Client: I have two sequences. The target is a four-helix bundle copper-binding protein from Flavobacteriaceae, possibly one domain of it: MKRKNLIQTLYDCAAHCLNCADKCLTEENLSDMINCIRLDRICASTCIAAANALSVDCPKEDVEKLIAYCEEICSKCGEECAQHENEHCFECAKACKNCAEECSKF
The binder is an 85-residue minibinder, and this is the starting design: SARREARRRVAEILAEVRAAMLAGKPGEKRAASKLVYVLVKFAKVMTEEEKALGDEMLEIFEPPEVDRERFLRLLSELMRLVREN

Predicted complex (target, then binder):
Amino acid sequence: MKRKNLIQTLYDCAAHCLNCADKCLTEENLSDMINCIRLDRICASTCIAAANALSVDCPKEDVEKLIAYCEEICSKCGEECAQHENEHCFECAKACKNCAEECSKF
Amino acid sequence: SARREARRRVAEILAEVRAAMLAGKPGEKRAASKLVYVLVKFAKVMTEEEKALGDEMLEIFEPPEVDRERFLRLLSELMRLVREN
């Protein structure tokens, strides 16, 4: 399946985002993490939807706008997570960076 | 130009990454965070060679131990490319 790499990248990014959001809830500075949690949740939802859509045998035009939005929201989420030194934020920012890059190649 | 200004900003952040790494072990988390930040925020103004160097540098932070000499060598090359391109 030609889309397998991107599909796997999207699911992996979603998993990192959900894990990051969950771990942010336990931080002492929770009020500083609110934007990160929100973007993590938006990014995870979008990536899952994109991966699901790409798994369907469909023309590129049916999914390309969704993938373009995934690139955008992954970049936003990665940028937000990268502003925090927490381990889970660093790992999430890396996953978002890779995902946005792979989306841009679509 | 907007691109030239963005690349000047990249160079500034990479200097901060260097300063953080030179602070020793305590600066490694700060350096890692600043590096991934620049690679995400400024991806569209970086060349493929610069992005590949950045990716290789991010991998250095994976356990068990950070190869600080290699990181600093790669950082010097990335800073040179950003300055010259």
Where on the target does it sit?

Consultant: Mostly on helical residues, from E71 through A82 and Q83 to F90, K94, K97 and E101, plus a loop at H84, E85 and N86. The surface mixes acids, lysines and a greasy patch around F90. The binder meets it with helices 2 and 3. Everything said here about binding, structures and outcomes alike, comes from computational prediction, not from measurement.

Client: Start with Y37 in helix 2. If the Y37->H variant were made, would it lose grip on the target?

Consultant: Yes, its grip is predicted to loosen, so the starting design remains the best design so far. Y37 lies against the target's E79, A82 and Q83, while H37 touches only A82. The binder's K41 and K44 also lose their salt bridges, with the target's E79 and E71. A likely reason is size: histidine is smaller than tyrosine and covers less of the surface.

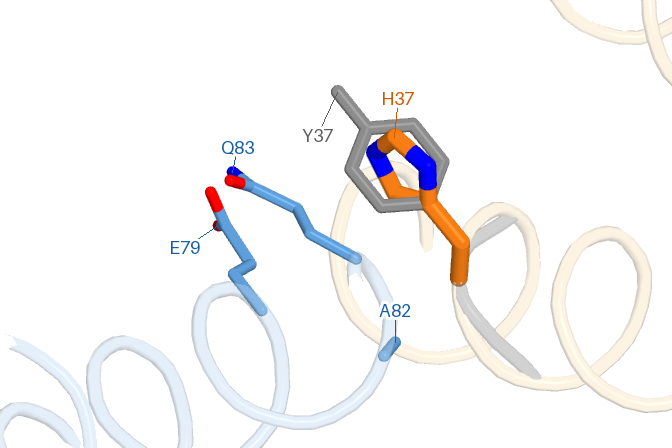
Y37->H, with the old side chain in gray, the new one in orange and target residues E79, A82 and Q83 in blue. Throughout, dashed lines are the polar contacts of just the one model drawn; the description keeps to bonds found in a majority of the models.

Client: Can I order K44->A/L58->P, one mutation in helix 2 and one in helix 3, without worrying about losing binding?

Consultant: No, binding likely drops, and by a lot; the starting design stays in place. K44 pairs with the target's E71, and alanine has no charge to do that. L58 rests on the target's F90, K94 and K97, and proline tends to disrupt a helix. The model doesn't place this variant with confidence, so its new contacts can't be read, and the two mutations' shares can't be separated.

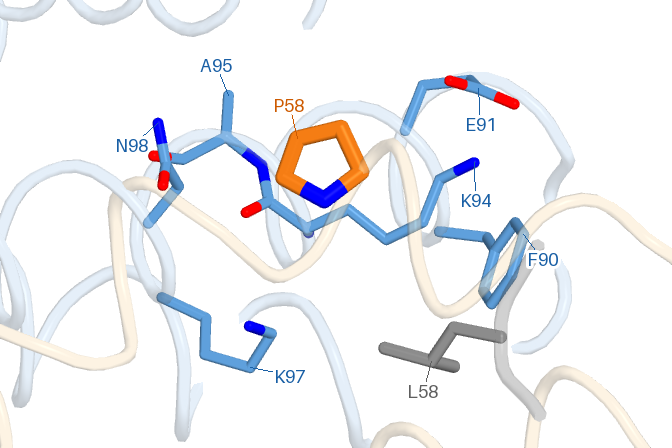
L58->P, with the variant laid onto the earlier design's pose, near target residues F90, E91, K94, A95, K97 and N98.

Client: True or false: V36->D/K41->N, both in helix 2, strengthens binding to the target.

Consultant: False; binding is predicted to get much weaker, and the best design so far is unchanged. V36 sits among the target's A82, F90, A93 and K94, and K41 forms a salt bridge with the target's E79. The variant has no reliable predicted pose. Probably aspartate's charge suits that greasy patch badly, though asparagine also gives up the charge of K41, and the pair was only tried together.

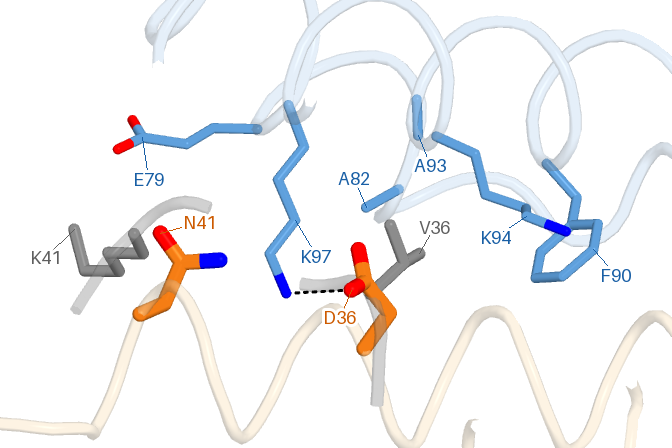
V36->D/K41->N, near target residues E79, A82, F90, A93, K94 and K97.

Client: D55 in helix 3 next. Does the D55->H variant bind the target more tightly than the best design so far does?

Consultant: No, far less tightly, according to the prediction, so D55 stays. It forms a salt bridge with the target's K97, despite lying near the like-charged E101. H55 makes only slight contact with K97, and the binder's L58 loses its contact with K94. The likely cause is charge: histidine is mostly neutral at ordinary pH and a poor partner for a lysine.

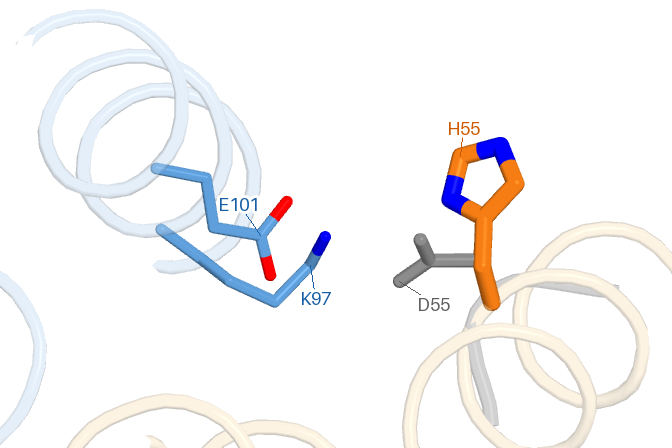
D55->H, near target residues K97 and E101.

Client: If the E59->N/E62->D variant were made, with both mutations in helix 3, would it lose grip on the target?

Consultant: No, its grip is predicted to tighten, and this variant becomes the best design so far. The contacts don't explain why. Position 59 has no steady contact with the target before or after. D62 keeps the salt bridge that E62 makes with the target's K94, but now also lies close to E91, which carries the same charge. Which mutation helps is unknown.

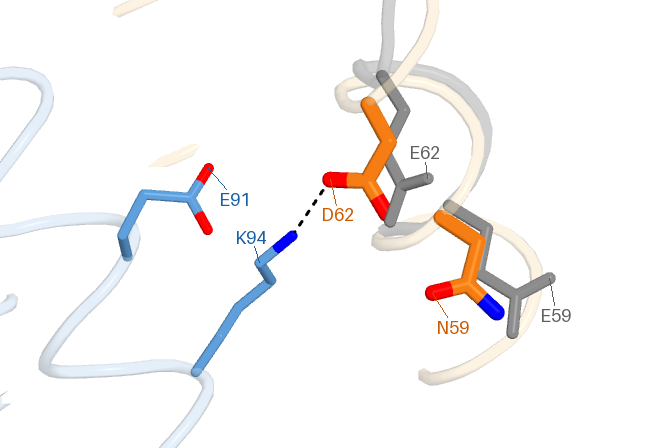
E59->N/E62->D, near target residues E91 and K94.

Client: With N59 and D62 in place, can I order A32->R, in helix 2, without worrying about losing binding?

Consultant: Yes, binding should improve, by the prediction, and R32 is carried forward. A32 touches the target's F90. R32 still does, and adds a salt bridge with the target's E87. The inference is simple: a long, positive side chain reaches an acid that alanine can't. As the only mutation here, it earns the credit.

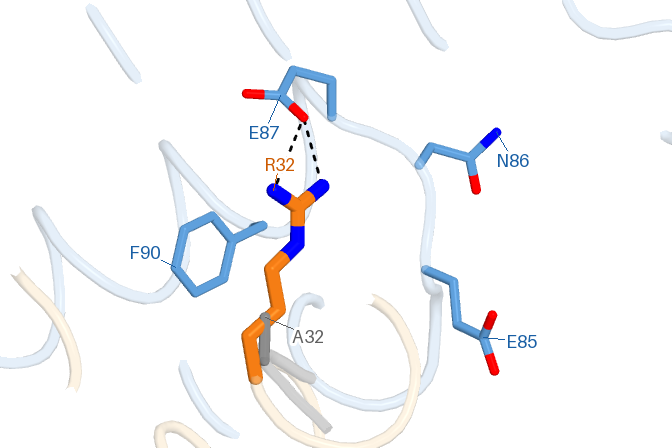
A32->R, near target residues E85, N86, E87 and F90.

Client: True or false: L22->E/A43->R, in helices 1 and 2, strengthens binding to the target.

Consultant: False; binding is predicted to be essentially unchanged, and the variant is not adopted. Position 22 has no steady target contact either way. A43 has none, but R43 lies against the target's E71 and A100 and forms salt bridges with E71 and E101. So new contacts on paper bring no predicted net gain. Whether E22 offsets a benefit from R43 can't be told from the pair.

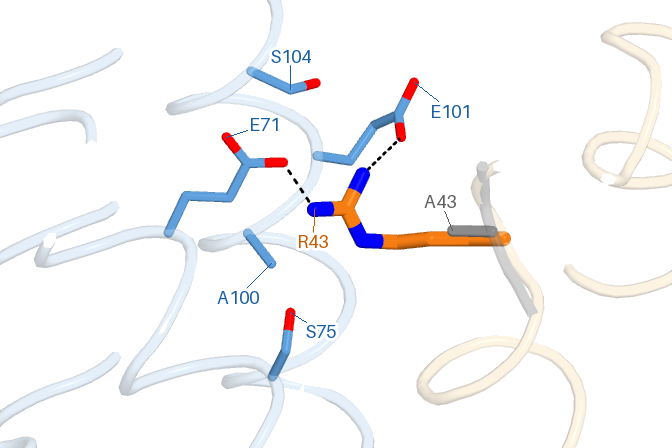
A43->R, near target residues E71, S75, A100, E101 and S104.

Client: Does the V10->I/E50->D variant, changed in helices 1 and 3, bind the target more tightly than the best design so far does?

Consultant: No, less tightly, by the prediction, so both original residues stay. Neither position has a steady contact with the target, before or after. Both swaps are conservative: isoleucine is slightly larger than valine, and aspartate is shorter than glutamate with the same charge. The contacts give no reason for the loss, and the pair alone doesn't show which mutation matters.

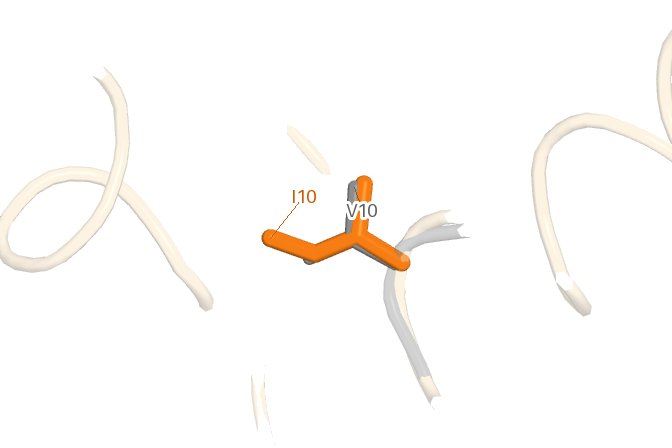
V10->I, where no target residue is close enough to be drawn.

Client: If the K29->N/R32->N variant were made, at two positions in helix 2, would it lose grip on the target?

Consultant: Yes, its grip is expected to loosen greatly, and K29 and R32 both stay. K29 lies against the target's E85, while R32 pairs with E87 and touches F90. The variant's pose is too uncertain to read. A fair inference is that two positive charges are lost beside target acids, and neutral asparagine can't replace them. How much each mutation costs is open.

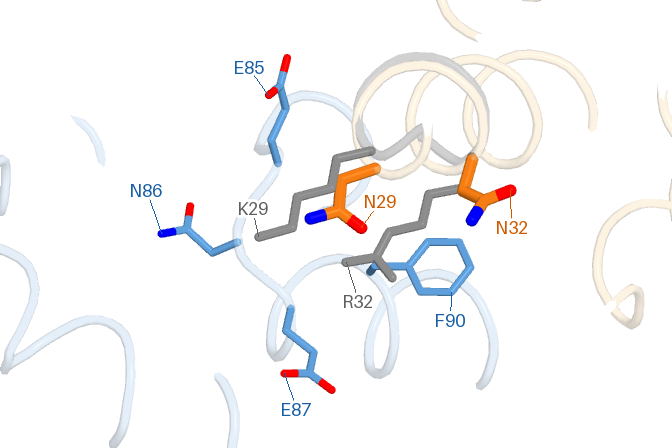
K29->N/R32->N, near target residues E85, N86, E87 and F90.

Client: Back to position 37. Can I order Y37->K without worrying about losing binding?

Consultant: No, binding likely drops, and tyrosine stays. In the best design so far Y37 touches the target's E79 and A82; K37 keeps only A82. The binder's K41 also loses its salt bridge with E79, although R32 gains an H-bond to the backbone of the target's E85. As with histidine, the new side chain lacks tyrosine's broad ring, which probably covers this spot better.

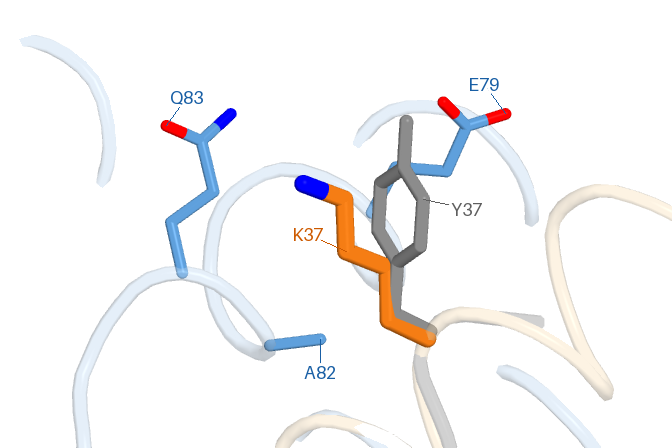
Y37->K, near target residues E79, A82 and Q83.

Client: True or false: E50->D on its own, in helix 3, strengthens binding to the target.

Consultant: False; binding is predicted to get weaker, and E50 stays. Neither side chain has a steady contact with the target, so the interface doesn't explain it. The result does clarify the earlier pair: E50->D is enough for a predicted loss without V10->I, whose own effect remains unknown.

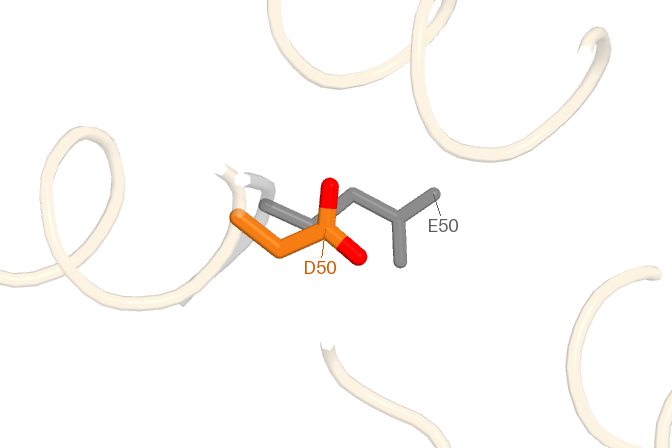
E50->D, where no target residue is close enough to be drawn.

Client: Does the V36->R/D62->Q variant, with one mutation in helix 2 and one in helix 3, bind the target more tightly than the best design so far does?

Consultant: No, far less tightly, the prediction says, so V36 and D62 stay. V36 lies against the target's A82, F90, A93 and K94; D62 pairs with K94. The variant has no dependable pose. Arginine, like aspartate earlier, puts a charge where a small greasy side chain fits, which is the likelier trouble. But glutamine also gives up the charge that pairs with K94, so the blame can't be assigned.

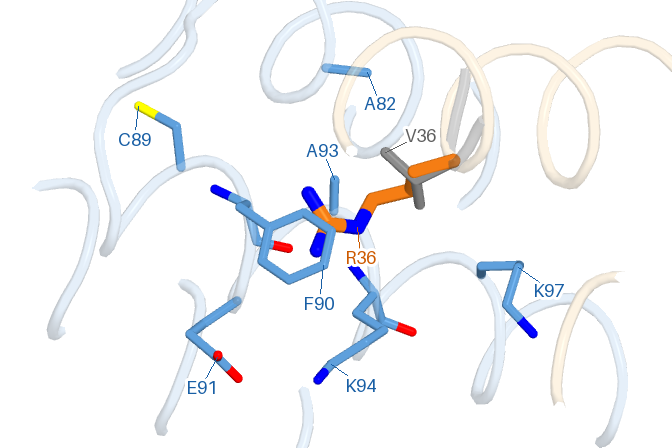
V36->R, with the variant laid onto the earlier design's pose, near target residues A82, C89, F90, E91, A93, K94 and K97.

Client: If the S33->Y/K41->M variant were made, both in helix 2, would it lose grip on the target?

Consultant: Yes, its grip is predicted to loosen greatly, so S33 and K41 stay. S33 makes an H-bond to the backbone of the target's H84. Y33 gives that up, yet touches E85, N86, E87 and F90 and H-bonds with E87. M41 still touches E79 but can't form the salt bridge. Nearby, K29, V36 and Y37 each lose a contact, while V40 gains one with A82. Perhaps the bulky tyrosine disturbs its neighbors, but the two mutations aren't separated.

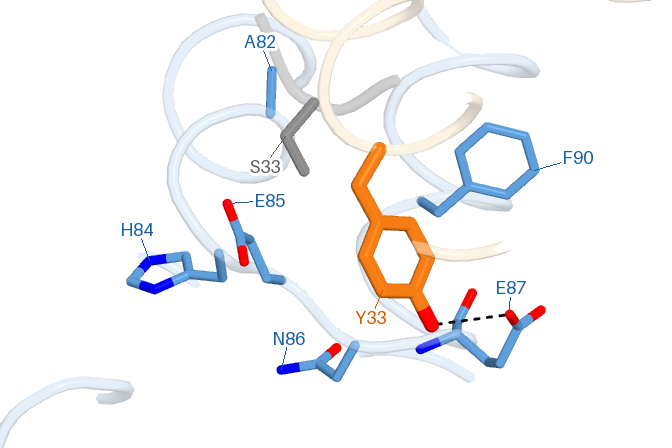
S33->Y, near target residues A82, H84, E85, N86, E87 and F90.

Client: Can I order R32->A/D62->E, which restores the starting residues at both positions, without worrying about losing binding?

Consultant: No, binding likely drops, and R32 and D62 stay. A32 still touches the target's F90 but loses the salt bridge with E87. E62 keeps the one with K94 and is no longer close to E91. Losing the arginine's charge is a likely reason, since A32->R alone was predicted to help; what D62->E adds is unclear.

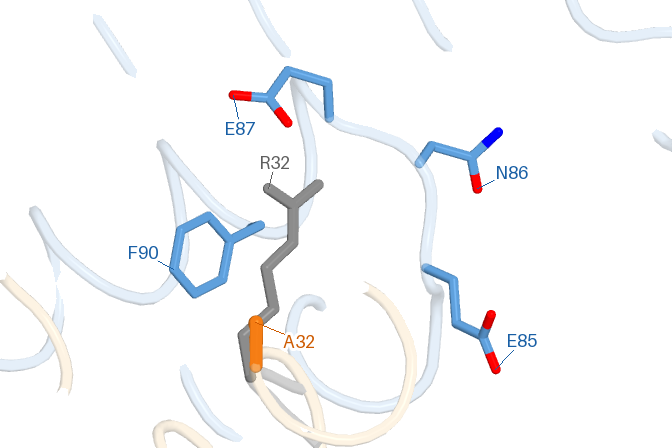
R32->A, near target residues E85, N86, E87 and F90.

Client: True or false: Y37->R/L39->W, both in helix 2, strengthens binding to the target.

Consultant: False; binding is predicted to get much weaker, and neither mutation is kept. Y37 touches the target's E79 and A82, and L39 touches K97. No trustworthy pose emerges for the variant, so its contacts are unknown. Losing tyrosine probably hurts, as it did with histidine and lysine, but the tryptophan's share can't be isolated.

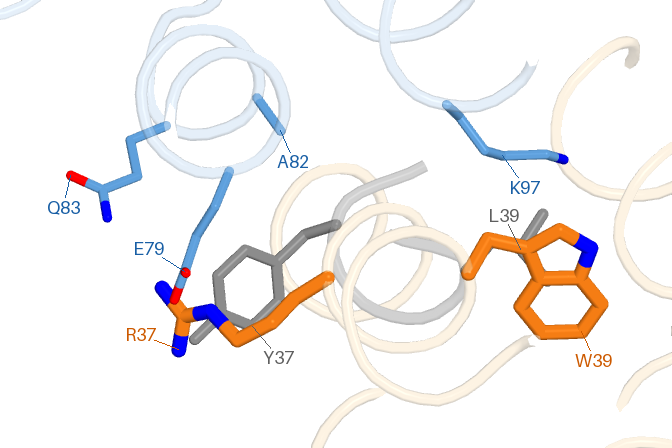
Y37->R/L39->W, near target residues E79, A82, Q83 and K97.

Client: Does the L58->I variant, a subtle change in helix 3, bind the target more tightly than the best design so far does?

Consultant: No, less tightly, by the prediction, so leucine stays. L58 touches the target's F90, K94 and K97; I58 keeps the first two and loses K97. The two side chains are equally greasy and equal in size, so the difference is probably one of shape.

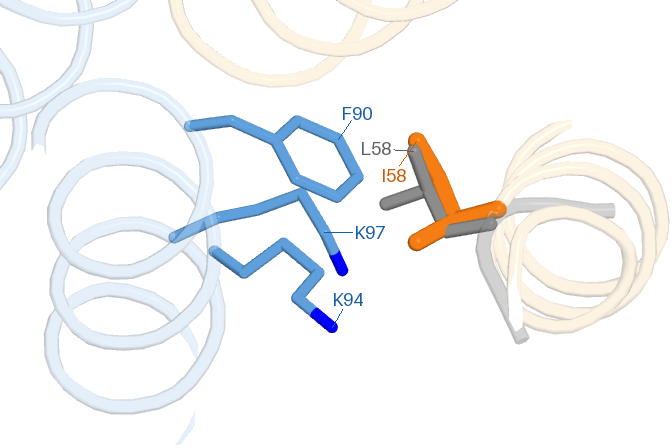
L58->I, near target residues F90, K94 and K97.

Client: If the L39->E variant were made, in helix 2, would it lose grip on the target?

Consultant: Yes, its grip is predicted to loosen greatly, and L39 stays. This is a surprise from the contacts alone: L39 touches the target's K97, and E39 does too, while adding a salt bridge with it. The contacts don't explain the loss. They do show that a new salt bridge is no guarantee.

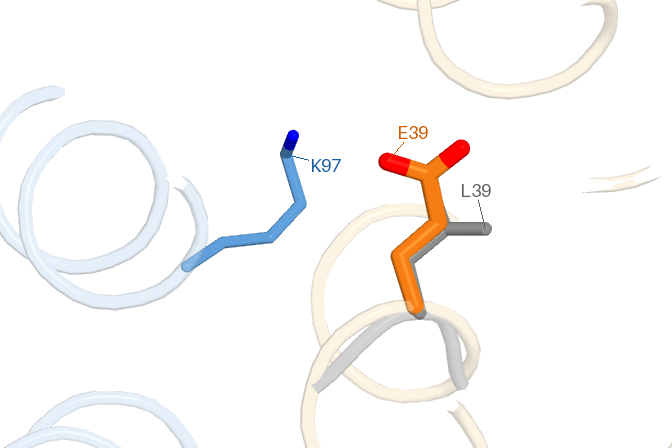
L39->E, near target residue K97.

Client: So which design comes out best overall?

Consultant: The starting design with E59->N, E62->D and A32->R. It is predicted to bind far better than the start, with a confidently modelled interface. Its sequence is: SARREARRRVAEILAEVRAAMLAGKPGEKRARSKLVYVLVKFAKVMTEEEKALGDEMLNIFDPPEVDRERFLRLLSELMRLVREN

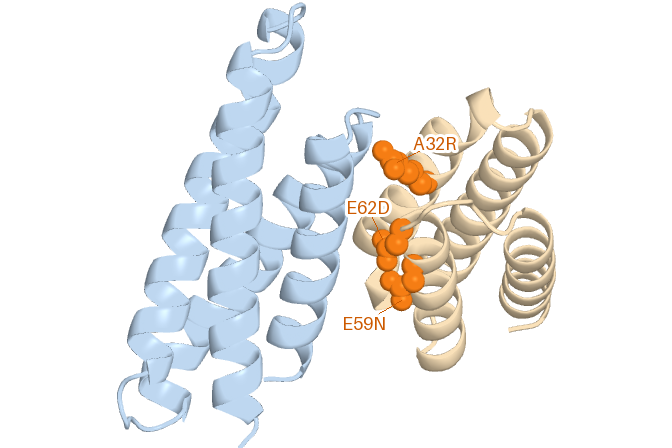
The whole final complex, with the target in pale blue, the binder in pale orange and the side chains that differ from the start as orange spheres.

Client: What does this target want from a binder?

Consultant: The predictions favor a greasy center ringed by matched charges. V36 and L58 cover the area around the target's F90 and K94. Keep 36 small and greasy, since both variants with a charge there fared much worse, though each carried a second mutation. Keep leucine at 58, where even isoleucine costs something. Position 37 favors tyrosine: histidine and lysine each did worse alone.

Around that center, charge should oppose charge. An acid at 55 suits the target's K97, and D62 pairs with K94, though its advantage over glutamate was never isolated. R32 facing E87 is the clearest gain. K29, K41 and K44 sit near the target's acids and look worth keeping, but each was changed only alongside another mutation. The same doubt applies to the small S33.

Avoid judging a mutation by its contacts alone. L39 is best left as leucine despite the salt bridge glutamate offers, R43 adds contacts without a predicted gain, and E50 matters in the predictions without touching the target.